# Minibinder substitutions against a procollagen-proline 4-dioxygenase

The target was procollagen-proline 4-dioxygenase from Streptophyta, possibly a single domain of it.

Target sequence: MVKSTVVDSTTGKSKDSRVRTSSGMFLQRGRDKVIRVIEKRITDYTFIPVDHGEGLQVLHYEVGQKYEPHFDYFLDEFNTKNGGQRMATLLMHLSDVEEGGETIFPDANVNDSSLPWYNELSECAKRGLSVKPKMGDALLFWSMKPDATLDPLSLHGGCPVIRGNKWSSTKWMHIHEYKA

Starting binder: MKKLGELDGYEKYVVPKSEFEEVKKKYKVYIPYDNGDYVYFHIPSKNKRISSFPRNILLFDFKL

Predicted starting complex, target first:
Amino acid sequence: MVKSTVVDSTTGKSKDSRVRTSSGMFLQRGRDKVIRVIEKRITDYTFIPVDHGEGLQVLHYEVGQKYEPHFDYFLDEFNTKNGGQRMATLLMHLSDVEEGGETIFPDANVNDSSLPWYNELSECAKRGLSVKPKMGDALLFWSMKPDATLDPLSLHGGCPVIRGNKWSSTKWMHIHEYKA
Amino acid sequence: MKKLGELDGYEKYVVPKSEFEEVKKKYKVYIPYDNGDYVYFHIPSKNKRISSFPRNILLFDFKL
């Protein structure tokens, strides 16, 4: 695993950043039978064609590592040249995390103490709508509104891992065919 | 509207695009996908607890 980079949403260029301190890699779309099965299952769940998707990203977070809130929606003209804008994200939790590491949507405006997992949330995770990572769970969310503009509710991040290890995988899907 | 299946307490449906506005009036619709001719979407099953999640976010068991 190599140190993760983030894409600057203004310029579209990758940078090493304190914004995301995880380790990550991309798995080429269609690389082997296992990956093709996963990609097909994602299409079966999302209705979005396989060829609109980027390669799967796999991320690993150790204790203290995080991903600050960001949009997957690109605000630059460069990253949308291939496949158009990102329309949807499927984030798969590949591990349970003992404490911390929650996926959080700070502006989704629902941090409801009646949630079944509320009392298990770290202090970071209580600052927005969040979920405790559970192996096998996935979050599917739109990065854009139906009119194709940025959806502010899609702002999301990863709370710091306090105890344990967080493994996740991300599939970004575009409005048009993405040449991989 | 045609039911396509079910995922972790959400039923999956499709309608022609022209029918979707009426569907939104009748149902709490999650994660709609418009492919130009049809709209695919999710509706909570009757026994699913009403989610506090916004309609653009769906949490489900992917069953890896």

All structures and binding effects described here were computed, not measured.

## 1. K12Y

The binder substitution K12Y made the modelled interaction much weaker. K12, on the second strand, had hydrogen-bonded to the backbone of target D44 and rested against target F47. The candidate could not be placed reliably, perhaps because a rigid ring cannot reproduce lysine's flexible reach. K12 stayed.

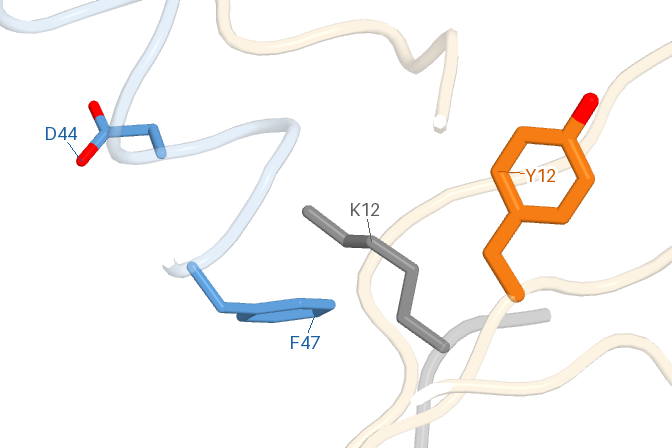
K12Y overlaid on the earlier pose near target D44 and F47, with the old side chain gray, the new one orange and target residues blue. In every panel, a dashed line is a polar contact in that particular model; a bond that most other predictions lack is treated as absent in the text.

## 2. L7A, I31V and S52Q

Together, L7A, I31V and S52Q left the modelled interaction essentially unchanged. On the first strand, alanine only grazed target Y45, where leucine had packed. In the binder's loops, V31 kept target L140 and W142 but lost F141, while Q52 traded contact with target V110 for a hydrogen bond to N111. Gains and losses may have cancelled, and none was kept.

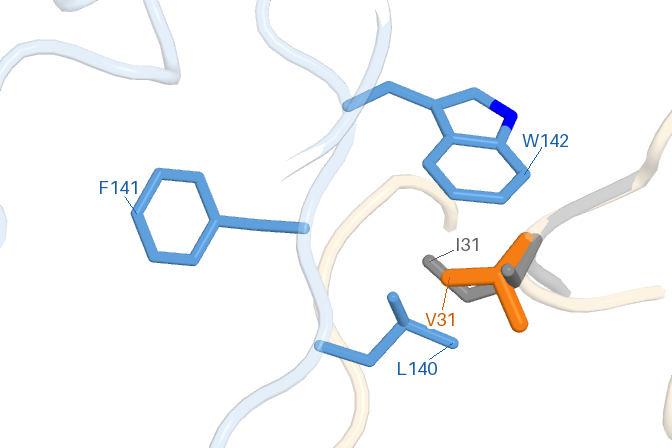
I31V beside target L140, F141 and W142.

## 3. I31Y and S52L

The pair I31Y and S52L was disfavored by the calculation. Binder I31 had nestled against target L140, F141 and W142, and S52 against V110. The candidate's binding geometry was uncertain. Tyrosine may be too bulky for position 31, although leucine's part cannot be separated. Both were dropped.

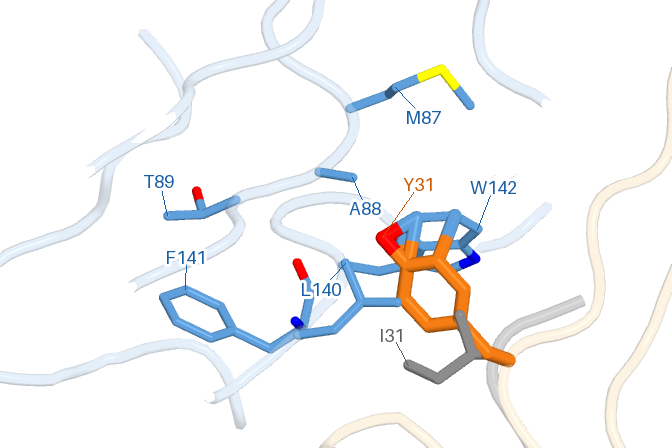
I31Y near target M87, L140, F141 and W142.

## 4. Y33A and Y40L

With Y33A and Y40L, the candidate was inferior by the score. The binder's loop residue Y33 had covered target F47, I48, M87 and W142, while Y40, on the third strand, also met F47. No dependable pose emerged, plausibly because removing both rings left this hydrophobic patch poorly covered. The tyrosines remained.

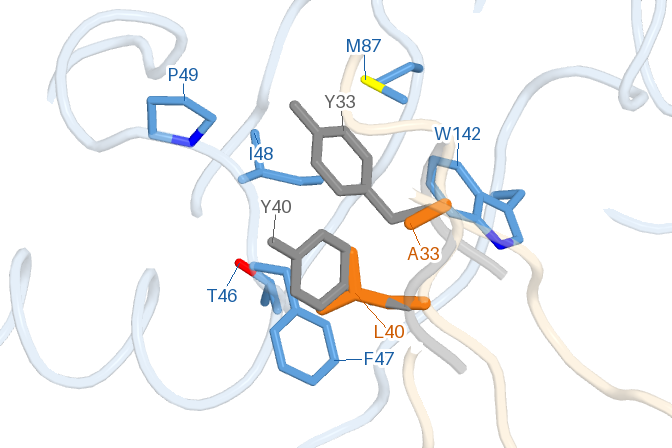
Y33A and Y40L overlaid on the earlier pose near target F47, I48, M87 and W142.

## 5. S52Q and P54Q

Combining S52Q with P54Q weakened the modelled interaction and left the pose unresolved. Binder S52 had touched target V110, and P54 had lain against A108, L129 and L153. Glutamine at 52 had been tolerated in candidate 2, so suspicion falls on losing proline, which stiffens loops and offers a nonpolar surface. The starting design stood.

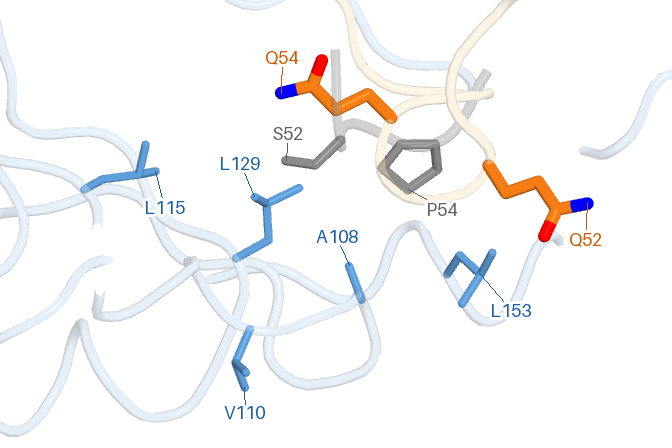
P54Q and S52Q near target A108, V110, L129 and L153.

## 6. L7V and D61E

The calculation favored L7V with D61E. Valine preserved the contact with target Y45. On the binder's fourth strand, D61 had sat close to the like charge of target D137, whereas E61 only brushed G136 and D137. The longer side chain may have eased repulsion, though neither substitution was tested alone. Despite losing the hydrogen bond from binder F62's backbone to target R41, this became the best design so far.

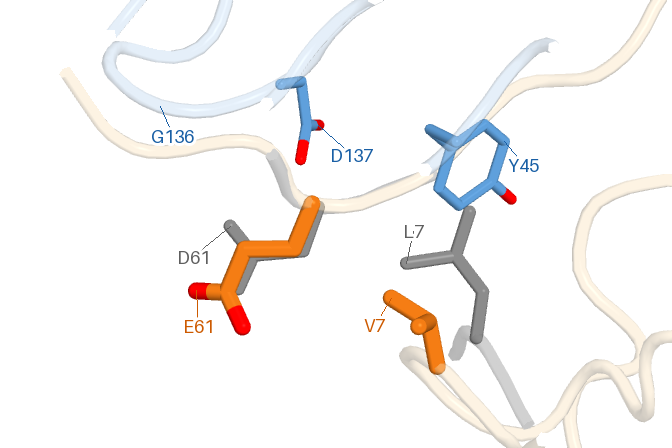
D61E and L7V with target Y45, G136 and D137.

## 7. V7K, N35D and H42V

The modelled interaction became far weaker with V7K, N35D and H42V. Binder V7 and third-strand H42 had both leaned on target Y45, while loop residue N35 had no consistent partner. Altering two neighbors of that ring may have disrupted its packing, but there was no trustworthy pose to confirm this. All three were discarded.

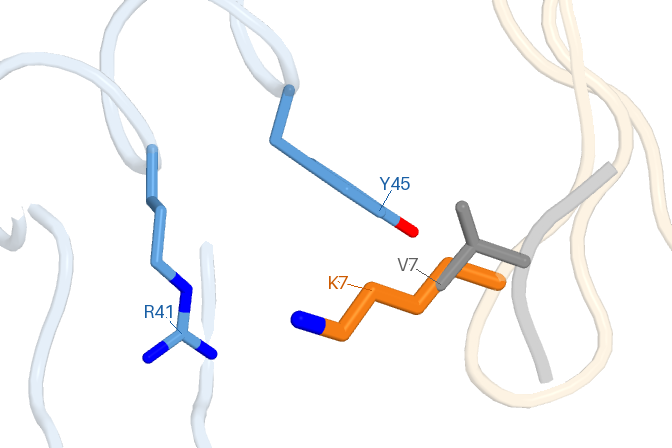
V7K overlaid on the earlier pose near target R41 and Y45.

## 8. Y10R, S52Q and F53Y

The candidate carrying Y10R, S52Q and F53Y was superior by the score. On the second strand, Y10 had scarcely reached target Y45, but arginine hydrogen-bonded to it. Q52 lay against target L115, where serine had skimmed D112, and Y53 preserved phenylalanine's contacts with target L129 and V131.

Elsewhere, binder I31 gained target Y45 and T46 but lost F141, and binder Y33 gained target P49. Binder L4 left target F47, and binder P32 lost its backbone hydrogen bond to target W142. The benefit cannot be assigned to one substitution, and all three joined the best design so far.

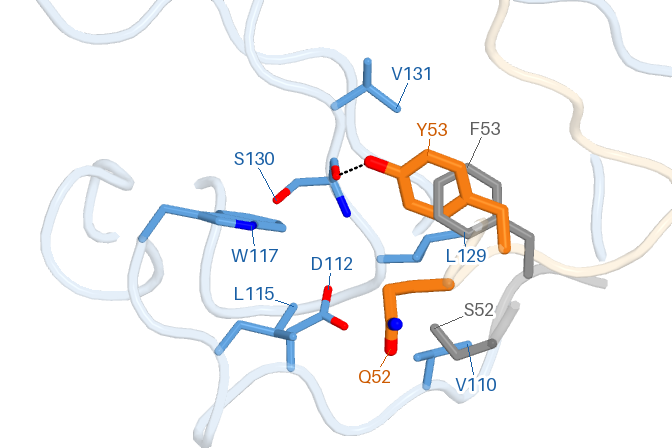
F53Y and S52Q near target D112, L115, L129 and V131.

## 9. L4K and E61D

L4K with E61D was strongly disfavored by the calculation, which found no reliable placement. Binder L4, on the first strand, had no persistent target contact, and E61 only skirted target G136 and D137. Aspartate might have restored the earlier repulsion, but the starting design had tolerated it, so lysine may have contributed. Neither was retained.

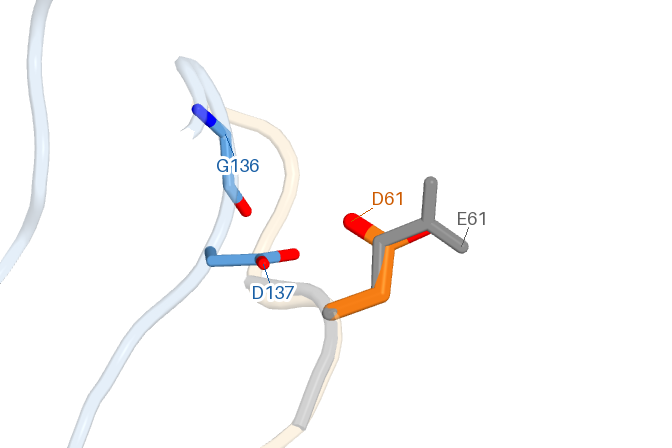
E61D beside target G136 and D137.

## 10. L4K, P32N and Y53F

Introducing L4K, P32N and Y53F greatly weakened the modelled interaction and left the pose in doubt. Neither L4 nor loop residue P32 of the binder had consistently touched the target. Binder Y53 had met target L129 and V131, as phenylalanine once did. These contacts do not explain the decline, and the candidate was set aside.

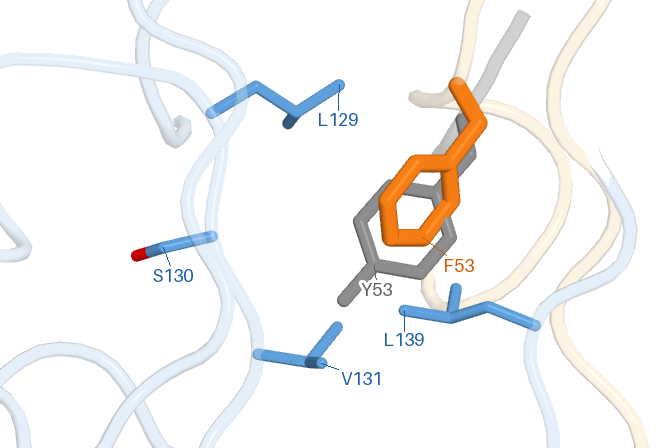
Y53F near target L129, V131 and L139.

## 11. H42I and F60I

H42I with F60I was far inferior by the score. Binder I42 still touched target Y45 and F47 but lacked histidine's hydrogen bond to the Y45 backbone. On the fourth strand, I60 kept target Y45 and A138, including the backbone bond to A138, but lost L90 and L140, suggesting an underfilled pocket. Binder Y33 also lost target I48, P49 and M87.

New contacts, binder V7 with target D44 and a salt bridge from binder D8 to target R41, evidently did not compensate. Both substitutions were rejected.

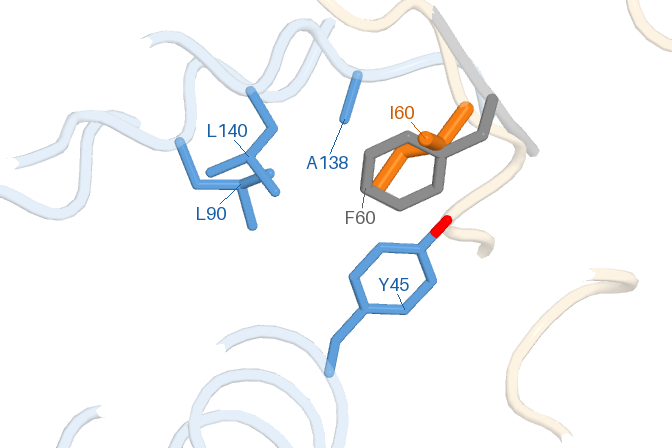
F60I among target Y45, L90, A138 and L140.

## 12. L4K and Y53F

The calculation heavily disfavored L4K with Y53F, again without a settled pose. Binder Y53 had contacted target L129 and V131, while L4 lacked a stable partner. Every candidate containing L4K had fared badly, hinting that leucine supports the binder's own fold, but L4K was never isolated. The best design so far was unchanged.

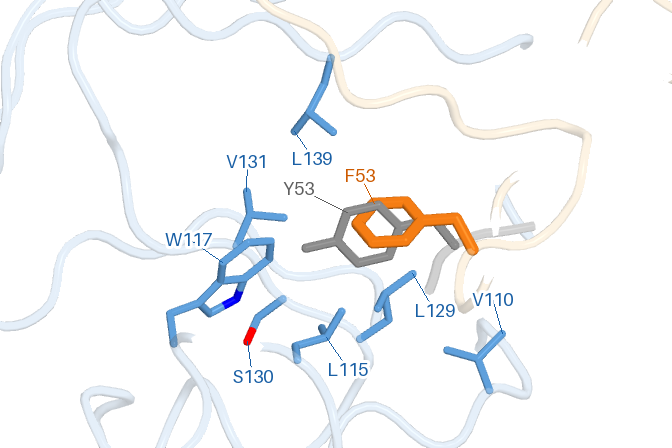
Y53F near target L115, W117, L129 and V131.

## 13. I31V

On its own, I31V made the modelled interaction much stronger. Valine kept isoleucine's contacts with target Y45, T46, L140 and W142 and added F47. Being one carbon smaller, it may have let the loop settle more snugly. In candidate 2, different surroundings or the accompanying substitutions could have masked this benefit. V31 was carried into the best design so far.

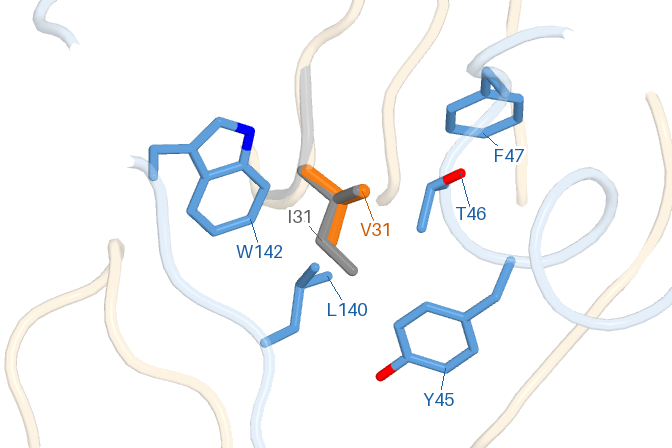
I31V among target Y45, T46, F47, L140 and W142.

## 14. L4G, D8N and K63E

The combination of L4G, D8N and K63E was markedly inferior by the score, with no credible pose. Binder L4 had lightly touched target F47. In the binder's loops, D8 had rested against and hydrogen-bonded to target Y45, and K63's backbone had bonded to target R41. Glycine may have loosened the first strand, or the altered charges may have mattered. None was adopted.

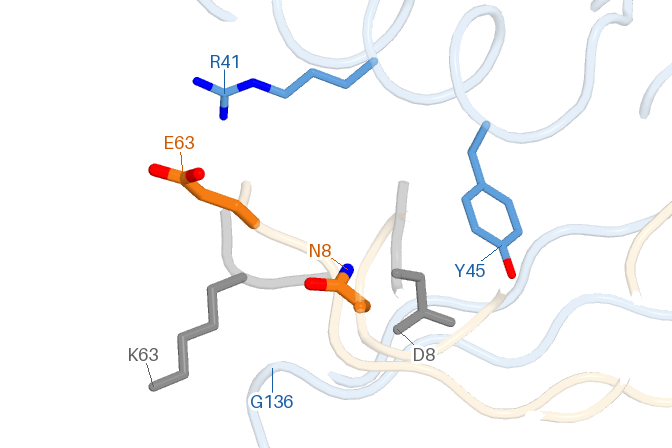
K63E and D8N near target R41, Y45 and G136.

## 15. F60E

The modelled interaction weakened sharply with F60E alone. Binder F60 had filled the space between target Y45, L90, A138 and L140 while pairing with the A138 backbone. The candidate had no convincing placement, consistent with the cost of burying a charge in a largely nonpolar pocket. Phenylalanine stayed.

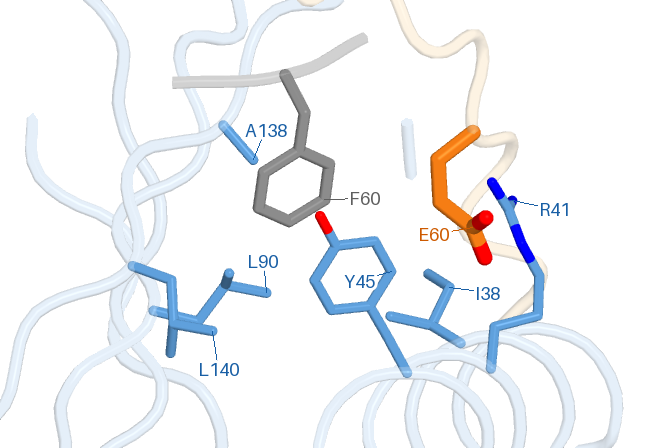
F60E overlaid on the earlier pose near target Y45, L90, A138 and L140.

## 16. Y53E, F60Y and F62L

Y53E, F60Y and F62L together were strongly disfavored by the calculation, and the pose was indeterminate. Binder Y53 had covered target L129, and F60 had occupied its pocket. Loop residue F62 had lain against target R41, I42, M92 and A138, with a backbone bond to G136. Adding a charge, a buried hydroxyl or a smaller side chain could each spoil such packing. All three were dropped.

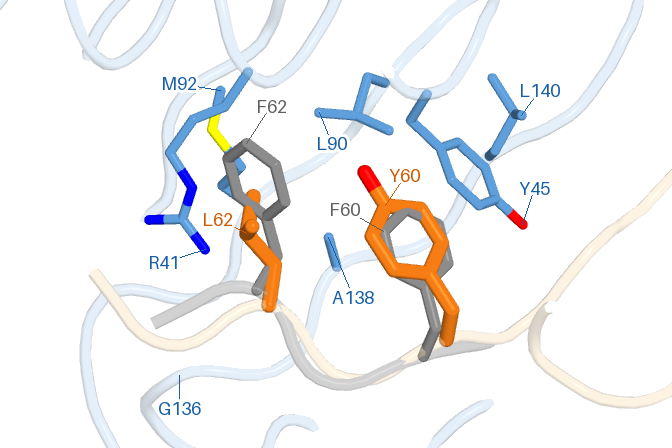
F62L and F60Y near target R41, Y45, L90, M92, A138 and L140.

## The final design and what the predictions favor

Candidate 13 was the best overall, carrying L7V, Y10R, I31V, S52Q, F53Y and D61E. Its modelled interaction was much stronger than the starting design's, and its interface was predicted with confidence.

Final binder: MKKLGEVDGREKYVVPKSEFEEVKKKYKVYVPYDNGDYVYFHIPSKNKRISQYPRNILLFEFKL

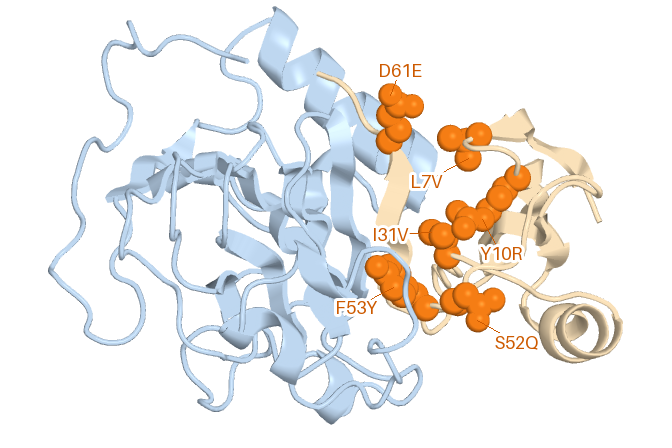
The final complex, with the target pale blue, the binder pale orange and side chains differing from the start as orange spheres.

The predictions favor a binder whose residues 58, 60 and 62 pair backbone to backbone with target L140, A138 and G136, with phenylalanines at 60 and 62 filling the adjacent hydrophobic surface. Around target Y45 and F47, they favor compact valines at binder positions 7 and 31, tyrosines at 33 and 40, and hydrogen bonds from binder D8, R10, K12 and H42 to target D44 or Y45. Binder Y53 and P54 supply nonpolar contact with target L129 and V110.

The clearest changes to avoid are tyrosine at binder position 12 and a negative charge at 60. Evidence from combined substitutions also cautions against bulk at 31, aspartate at 61, and replacing binder L4 or P54.